A leucine set among arginines marked the site that this antibody Fv faced on a C-type lysozyme inhibitor domain-containing protein from an unclassified Acidovorax.

Target sequence: MQRVTTYACDRGPMLVVHWPAQPDGPALLEMNGRTVPLQPERVASGFGYGDGGTYIRGKGNTMYMHTPRALRVNCEAR

Starting antibody: VH: QVQLQQWGAGLLKPSETLSLTCGVYGESLSGYLYSWVRQPPGKRLEWIGEIDSNGSTNYHPSLKSRVTISLDMSKNQFSLNLTSVTAADTAVYFCARVGFFNPNDEDPWGQGTLVTVSS VL: DIQMTQSPSFVSASVGDRVTITCRASQGDDLSLAWYQQKPGKAPKLVIYATSKLESGVPSRFSGSGSGTEFTLTISSLQPEDFATYYCQHHDKYYSFGQGTKLEIK

Predicted structure:
Amino acid sequence: MQRVTTYACDRGPMLVVHWPAQPDGPALLEMNGRTVPLQPERVASGFGYGDGGTYIRGKGNTMYMHTPRALRVNCEAR
Amino acid sequence: QVQLQQWGAGLLKPSETLSLTCGVYGESLSGYLYSWVRQPPGKRLEWIGEIDSNGSTNYHPSLKSRVTISLDMSKNQFSLNLTSVTAADTAVYFCARVGFFNPNDEDPWGQGTLVTVSS
Amino acid sequence: DIQMTQSPSFVSASVGDRVTITCRASQGDDLSLAWYQQKPGKAPKLVIYATSKLESGVPSRFSGSGSGTEFTLTISSLQPEDFATYYCQHHDKYYSFGQGTKLEIK
Repeated sequence: MQRVTTYACDRGPMLVVHWPAQPDGPALLEMNGRTVPLQPERVASGFGYGDGGTYIRGKGNTMYMHTPRALRVNCEAR
Repeated sequence: QVQLQQWGAGLLKPSETLSLTCGVYGESLSGYLYSWVRQPPGKRLEWIGEIDSNGSTNYHPSLKSRVTISLDMSKNQFSLNLTSVTAADTAVYFCARVGFFNPNDEDPWGQGTLVTVSS
Repeated sequence: DIQMTQSPSFVSASVGDRVTITCRASQGDDLSLAWYQQKPGKAPKLVIYATSKLESGVPSRFSGSGSGTEFTLTISSLQPEDFATYYCQHHDKYYSFGQGTKLEIK
């Protein structure tokens, strides 16, 4: 059983995050039919995952995504 | 393959509205972000704002009260309106496409349009 | 907003030289930094994205590095077509550009 959260964002497509079963495992970010593995990152609170160009950060029901080319989007869990 | 071509009036009087259009050729607007950037003569690039293919916009706060970016899916075009222009708005204006999450896509720019606001 | 300051403002160099341009940010964490090349009368062209990743079609003599608040663009052996103005750019909520570094032929 894999935990999954769907996010609605202020711009762009819906984002789907498949959370790791183990704390040190990758999260899978799904967007526009692509899936990108993001590795856990140390953050002061909440969660953080990234691959050196794309990263997500969040706490509770909120998340934002940063990509190498586009401005950050701010998202809420559905 | 994908190309951006831009057009609009290049000479304005103070208080007029700047209006530029950017046509996107070779690909659909869907799935990308579309932005306007300007460069005053001899100065740095200034990002104005962007629009996604759903019509959602994000504007630089210094221009937000005067700027509107619009998208026309049927014509495969997007546009810039900047109201109440002054000499400070004299710049070369560029349209651009930004790949939202596909690093292998081209991120083309338009050819640029010099807009001069007379004093 | 994050402020970007480039140094130097001007570089005078010869073909074959190695050139390093620096960009300093007012805040460091979570920056995604890009480098653009611009020739007179032309639109800017992306050279480096995500601090160190080379854009498709850009020669390998270009490289980027940095972390925190300090980033560099290096051209290992200048070619005649490399004389241009270079801008660093970051984004989080907005795009912000550095003031530019003009690279001129000596």

Every structure and binding effect here was computed, not measured. Numbering runs sequentially along each chain; antibody residues are marked heavy or light, and unmarked residues belong to the target.

## Mutant 1: heavy D52Y

In CDR-H2, heavy Asp52 had hydrogen-bonded to the Gly12 backbone. Against the starting design, the first incumbent, D52Y was predicted to bind worse. The tyrosine could not be placed reliably, leaving the cause unclear.

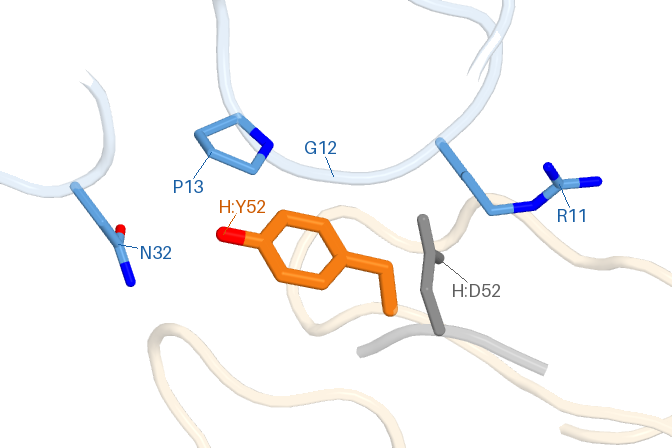
Heavy D52Y near Gly12 and Pro13, with the old side chain gray, the new orange and the target blue. Here and below, any dashes link polar atoms that lie close in one sampled model; some don't hold up in repeat predictions, and the text doesn't count them.

## Mutant 2: heavy F100L, light A50I

Heavy Phe100 in CDR-H3 had touched Gly12, Pro13, Met31, Met65 and Ala70, while light Ala50 met Pro68. Think of this pair as a large downgrade to predicted binding. Neither new residue was modelled confidently, and neither could be blamed alone.

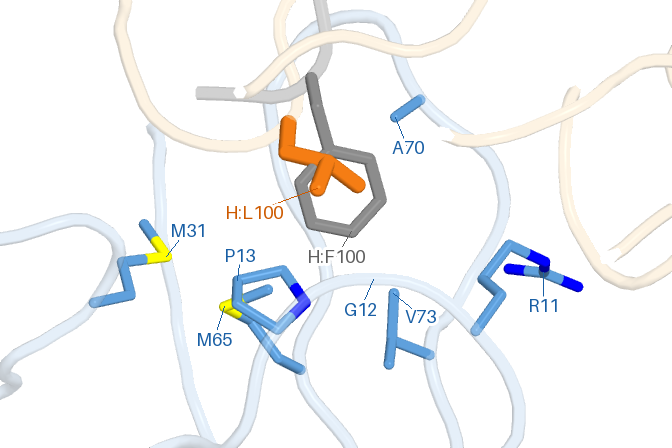
Heavy F100L among Pro13, Met31, Met65 and Ala70.

## Mutant 3: light D92L

Light Asp92 in CDR-L3 had shared a backbone hydrogen bond with Arg72. Predicted binding after D92L improved, making this the incumbent. The leucine lay against Arg72, and the antibody shifted, bringing heavy Leu33 and heavy Phe100 onto Leu71. Arginine's hydrocarbon stem offers a nonpolar surface, which may explain why leucine outdid an acid.

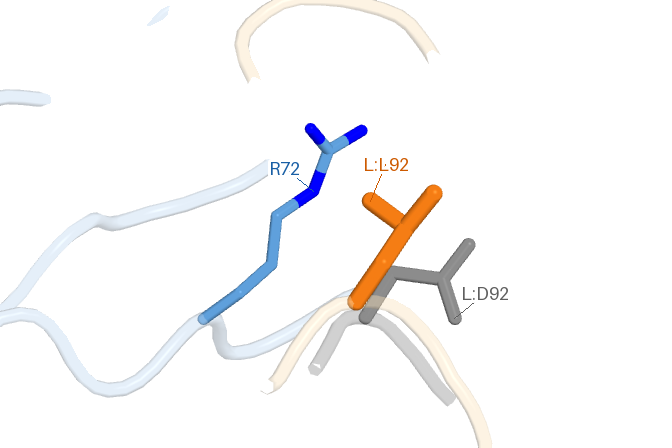
Light D92L beside Arg72, with the old antibody laid onto the new pose.

## Mutant 4: heavy E50N, light E55Y and L92Y

Heavy Glu50 and light Glu55 had formed salt bridges with Arg11 and Arg69, respectively; light Leu92 had rested on Arg72. Compared with the incumbent, computed binding was far worse. Neither glutamate's replacement kept a stable contact, and light Tyr92 met Asp10 in a shifted pose. Losing two charge pairs probably contributed.

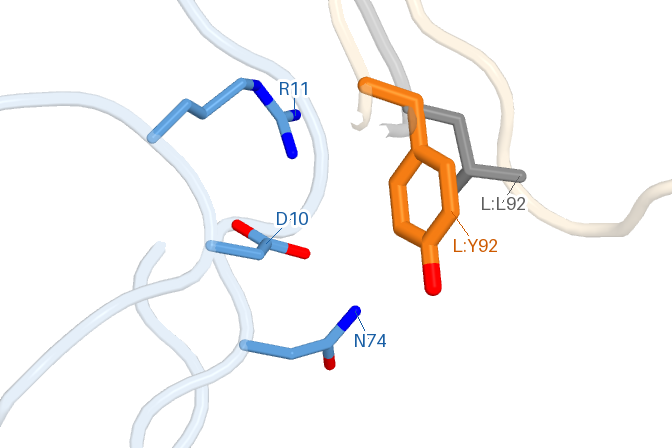
Light L92Y near Asp10, Arg11 and Asn74, with the old antibody superimposed.

## Mutant 5: heavy N58L, light S32L

Heavy Asn58 had hydrogen-bonded to the Asp10 backbone, and light Ser32 in CDR-L1 had grazed His66 and Ala70. The pair amounted to a predicted upgrade, and both were kept. Light Leu32 now packed against those two residues, whereas heavy Leu58 only brushed Arg11. Better filling by the light-chain leucine seemed the likelier cause, though it was never tested alone.

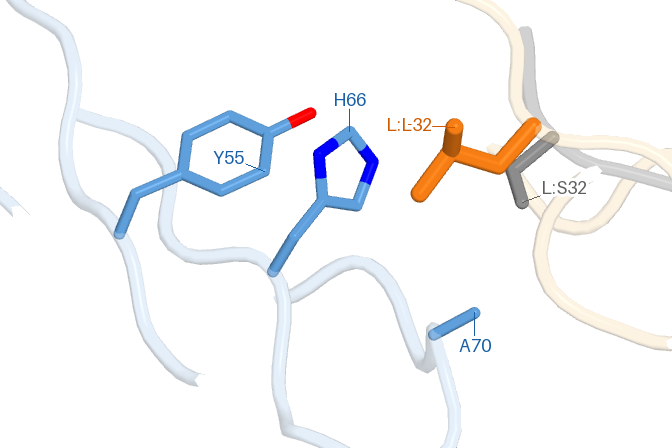
Light S32L beside Tyr55, His66 and Ala70.

## Mutant 6: heavy F100V, light D30E

Heavy Phe100 had by now settled against Thr67, Leu71 and Val73; light Asp30 had hydrogen-bonded to Tyr55 and Tyr64. Modelled binding after these substitutions fell sharply. The valine touched Met31 and Thr67, while the glutamate kept Tyr64 but traded Tyr55 for an Arg72 salt bridge. The new charge pair apparently could not repay the lost contacts.

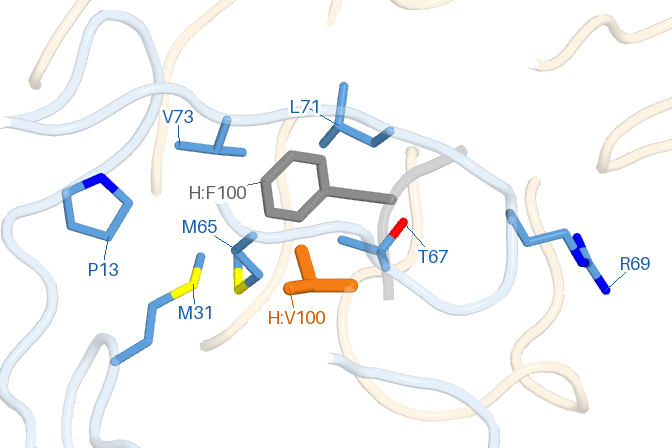
Heavy F100V among Met31, Thr67, Leu71 and Val73.

## Mutant 7: heavy F100L

Heavy Phe100, which had spanned Thr67, Leu71 and Val73, now changed alone. Against the incumbent, the prediction was worse. Leucine preserved a backbone hydrogen bond to Thr67 and contact with Leu71, but missed Val73, suggesting that hydrophobicity without the ring's reach was insufficient.

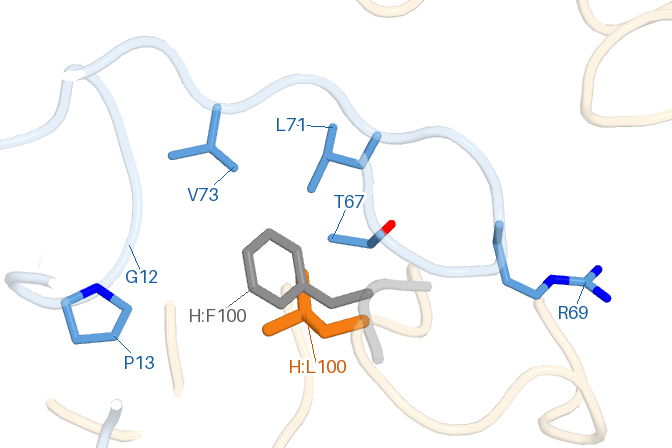
Heavy F100L near Thr67, Leu71 and Val73.

## Mutant 8: heavy F100N

A small polar amide replaced the same ring on that largely nonpolar patch. Think of F100N as a downgrade to expected binding. Asparagine merely skimmed Thr67, Arg69 and Ala70, the pose moved, and light Asp30 lost both tyrosine hydrogen bonds. The ring may have helped position both chains.

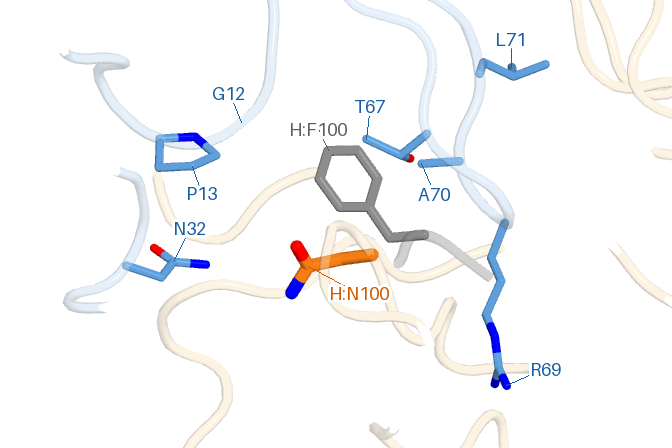
Heavy F100N near Thr67, Arg69 and Ala70.

## Mutant 9: heavy L33S, light L32D

Heavy Leu33 in CDR-H1 had leaned on Leu71, and light Leu32 on His66 and Ala70. Predicted binding afterward was greatly reduced. The serine scarcely reached Arg11, the aspartate hydrogen-bonded to His66, and heavy Phe100 left Thr67 and Leu71 as the antibody moved. Polar groups seemed poor replacements for the leucines' combined packing.

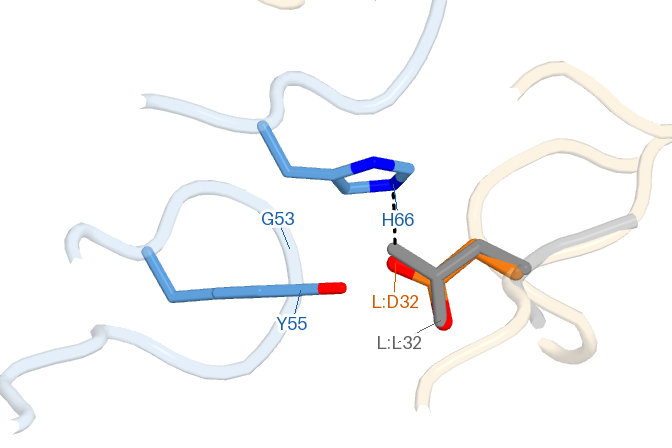
Light L32D near Tyr55 and His66, with the old antibody superimposed.

## Mutant 10: heavy F100Q and D107H, light D29E

Heavy Phe100 had covered its patch around Leu71, while heavy Asp107 paired with Arg69 and light Asp29 with Arg72. The computed comparison with the incumbent came out worse. In a shifted pose, glutamine touched Thr67 and Ala70, histidine hydrogen-bonded to Arg69, and glutamate found no lasting partner. Losing the ring or either salt bridge could have been responsible.

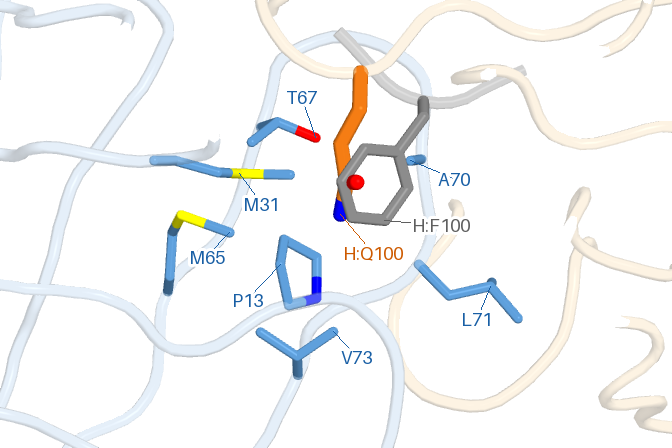
Heavy F100Q among Thr67, Ala70 and Leu71.

## Mutant 11: heavy L58K, light D29R and D30R

Heavy Leu58 had brushed Arg11, light Asp29 had held Arg72, and light Asp30 had engaged Tyr55, Tyr64 and His66. The trio was a large predicted downgrade. The lysine paired with Asp10 but sat near Arg11, light Arg29 disengaged, and light Arg30 approached Arg57. Repulsion from this arginine-rich surface was a plausible cause.

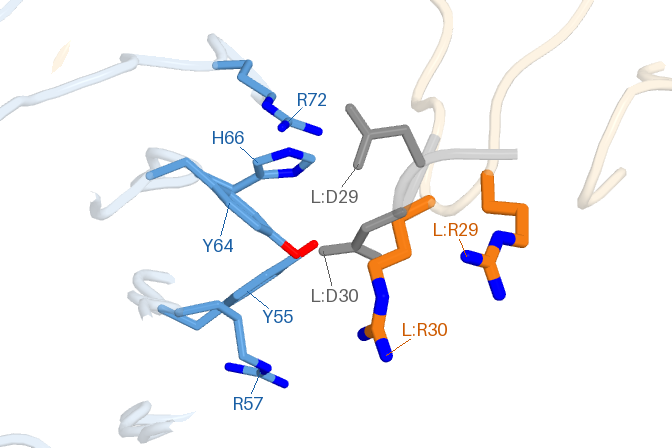
Light D29R and D30R near Tyr55, Arg57, Tyr64 and Arg72.

## Mutant 12: light L92D

Light Leu92 had packed against Arg72, its backbone hydrogen-bonding to Arg11. Modelled binding after this reversion dropped steeply. Aspartate recovered its backbone bond with Arg72, but heavy Leu33 and heavy Phe100 slipped off Leu71. This mirrored mutant 3, suggesting that the position influenced how the whole antibody sat.

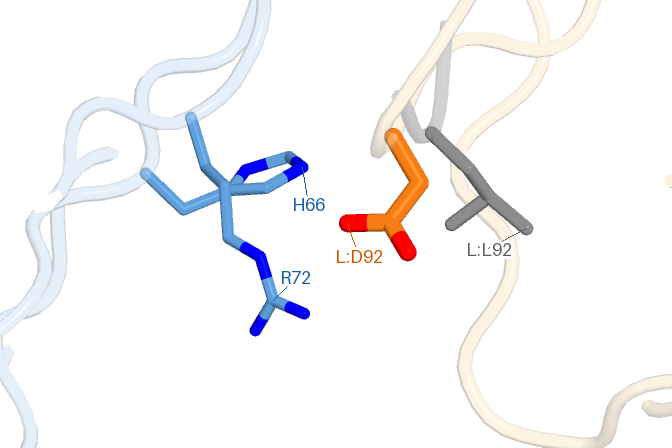
Light L92D near His66 and Arg72, with the old antibody superimposed.

## Mutant 13: heavy D52Y, F101Y and P103S

Heavy Asp52 had grazed Gly12; heavy Phe101 had touched Met31, Met65 and Thr67; heavy Pro103 had contacted Pro68 and Arg69. Against the incumbent, predicted binding was better, and all three were carried forward.

Heavy Tyr52 covered Gly12 and Pro13. Heavy Tyr101 met Met31 and Arg34 and hydrogen-bonded to Asn32, while heavy Ser103 kept the backbone bond to Arg69. Broader aromatic contact may have helped, but no substitution could take sole credit. D52Y had lost alone earlier, so any benefit from it presumably depended on its surroundings.

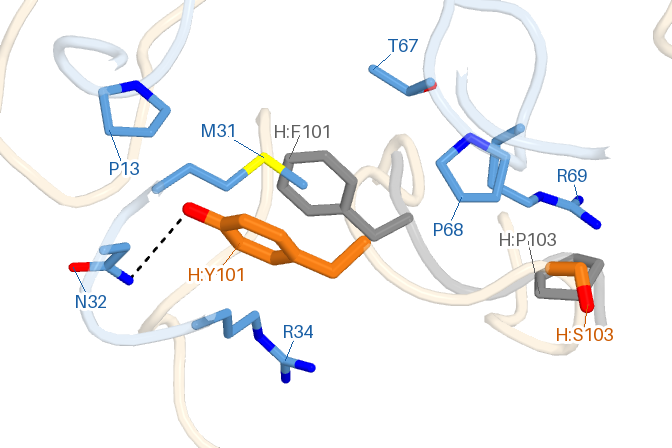
Heavy F101Y and P103S near Met31, Asn32, Arg34 and Arg69.

## Mutant 14: light Y49E, E55Q and L92Q

Light Tyr49, a framework residue, and light Glu55 had both engaged Arg69, while light Leu92 lay on Arg72. Think of these as a major downgrade to computed binding. Light Glu49 took over the Arg69 salt bridge, and light Gln92 contacted Arg72, yet heavy Phe100 left Thr67 and Leu71. The shift resembled mutant 12, implicating the lost leucine without proving it.

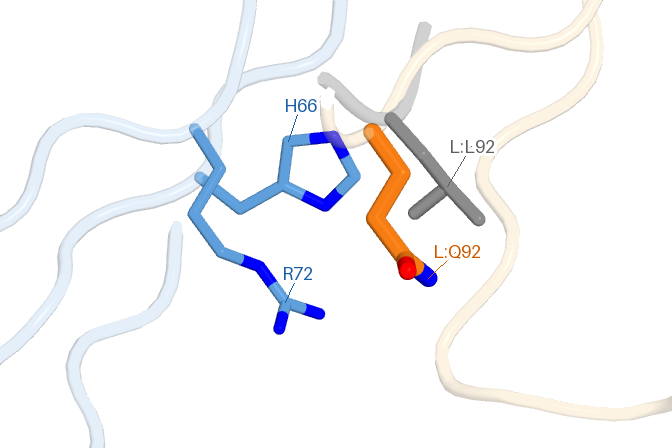
Light L92Q beside His66 and Arg72, with the old antibody superimposed.

## Mutant 15: light H91N

Light His91 had nestled against His66, Ala70, Leu71 and Arg72. Predicted binding after H91N was essentially unchanged, and the incumbent stayed. Asparagine retained a hydrogen bond to the Ala70 backbone and added one to His66, perhaps offsetting the lost packing.

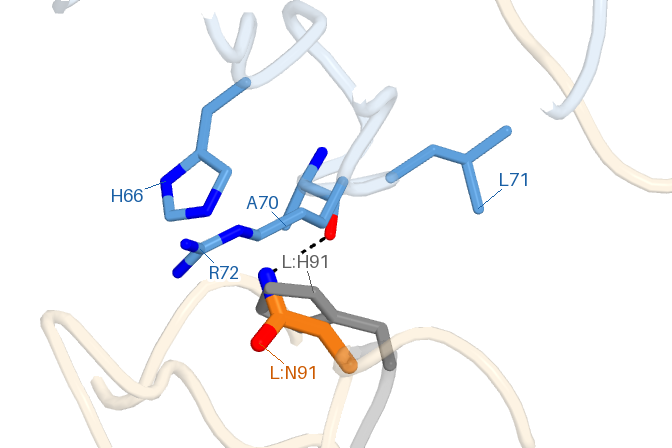
Light H91N among His66, Ala70, Leu71 and Arg72.

## Mutant 16: heavy E50D

Heavy Glu50 had lain against Arg11 in a salt bridge. The mutant and the incumbent were about equivalent in modelled binding, so E50D was not kept. The shorter acid preserved the bridge, suggesting that charge mattered more than length.

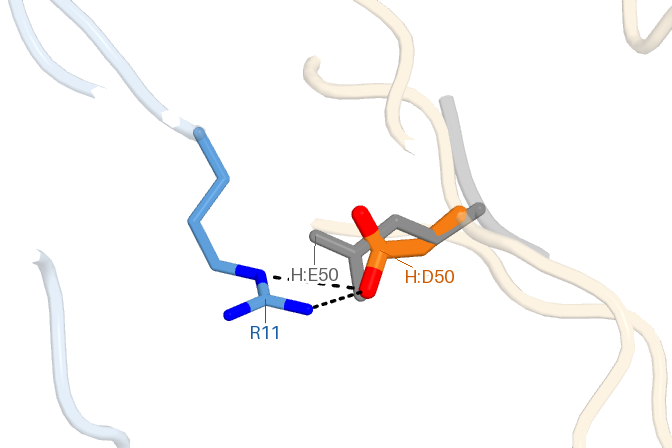
Heavy E50D beside Arg11.

## What the predictions favored

Mutant 13 was the best design, predicted to bind far better than the start. It carried heavy D52Y, N58L, F101Y and P103S with light S32L and D92L.

Final antibody: VH: QVQLQQWGAGLLKPSETLSLTCGVYGESLSGYLYSWVRQPPGKRLEWIGEIYSNGSTLYHPSLKSRVTISLDMSKNQFSLNLTSVTAADTAVYFCARVGFYNSNDEDPWGQGTLVTVSS VL: DIQMTQSPSFVSASVGDRVTITCRASQGDDLLLAWYQQKPGKAPKLVIYATSKLESGVPSRFSGSGSGTEFTLTISSLQPEDFATYYCQHHLKYYSFGQGTKLEIK

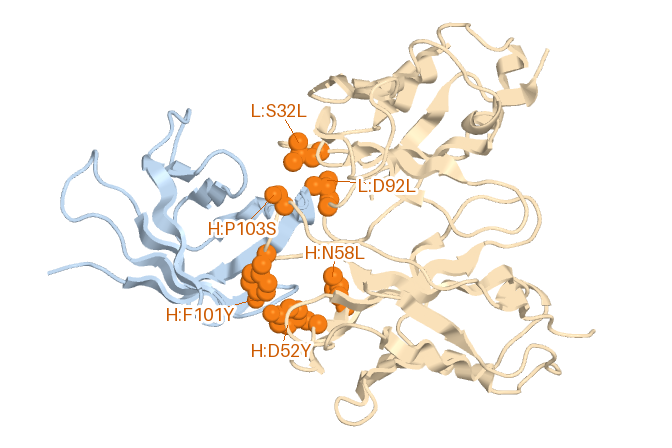
The final complex, with the target pale blue, the antibody pale orange and substituted side chains as orange spheres.

The predictions favored a nonpolar core: heavy Phe100 over Leu71 and Val73, light Leu92 along Arg72 and, less certainly, light Leu32 against His66 and Ala70. Tyrosines at heavy 52 and 101 extended that surface as part of a favorable combination. Around it, the preferred designs kept acids at heavy 50 for Arg11, at heavy 107 and light 55 for Arg69, and at light 30 for Tyr55 and Tyr64. Heavy 50 tolerated a shorter acid, and light 91 an amide.

The predictions argued against smaller or polar residues at heavy 100 and aspartate at light 92. On the weaker evidence of combined substitutions, they also discouraged removing the arginines' acidic partners or placing positive charges opposite them.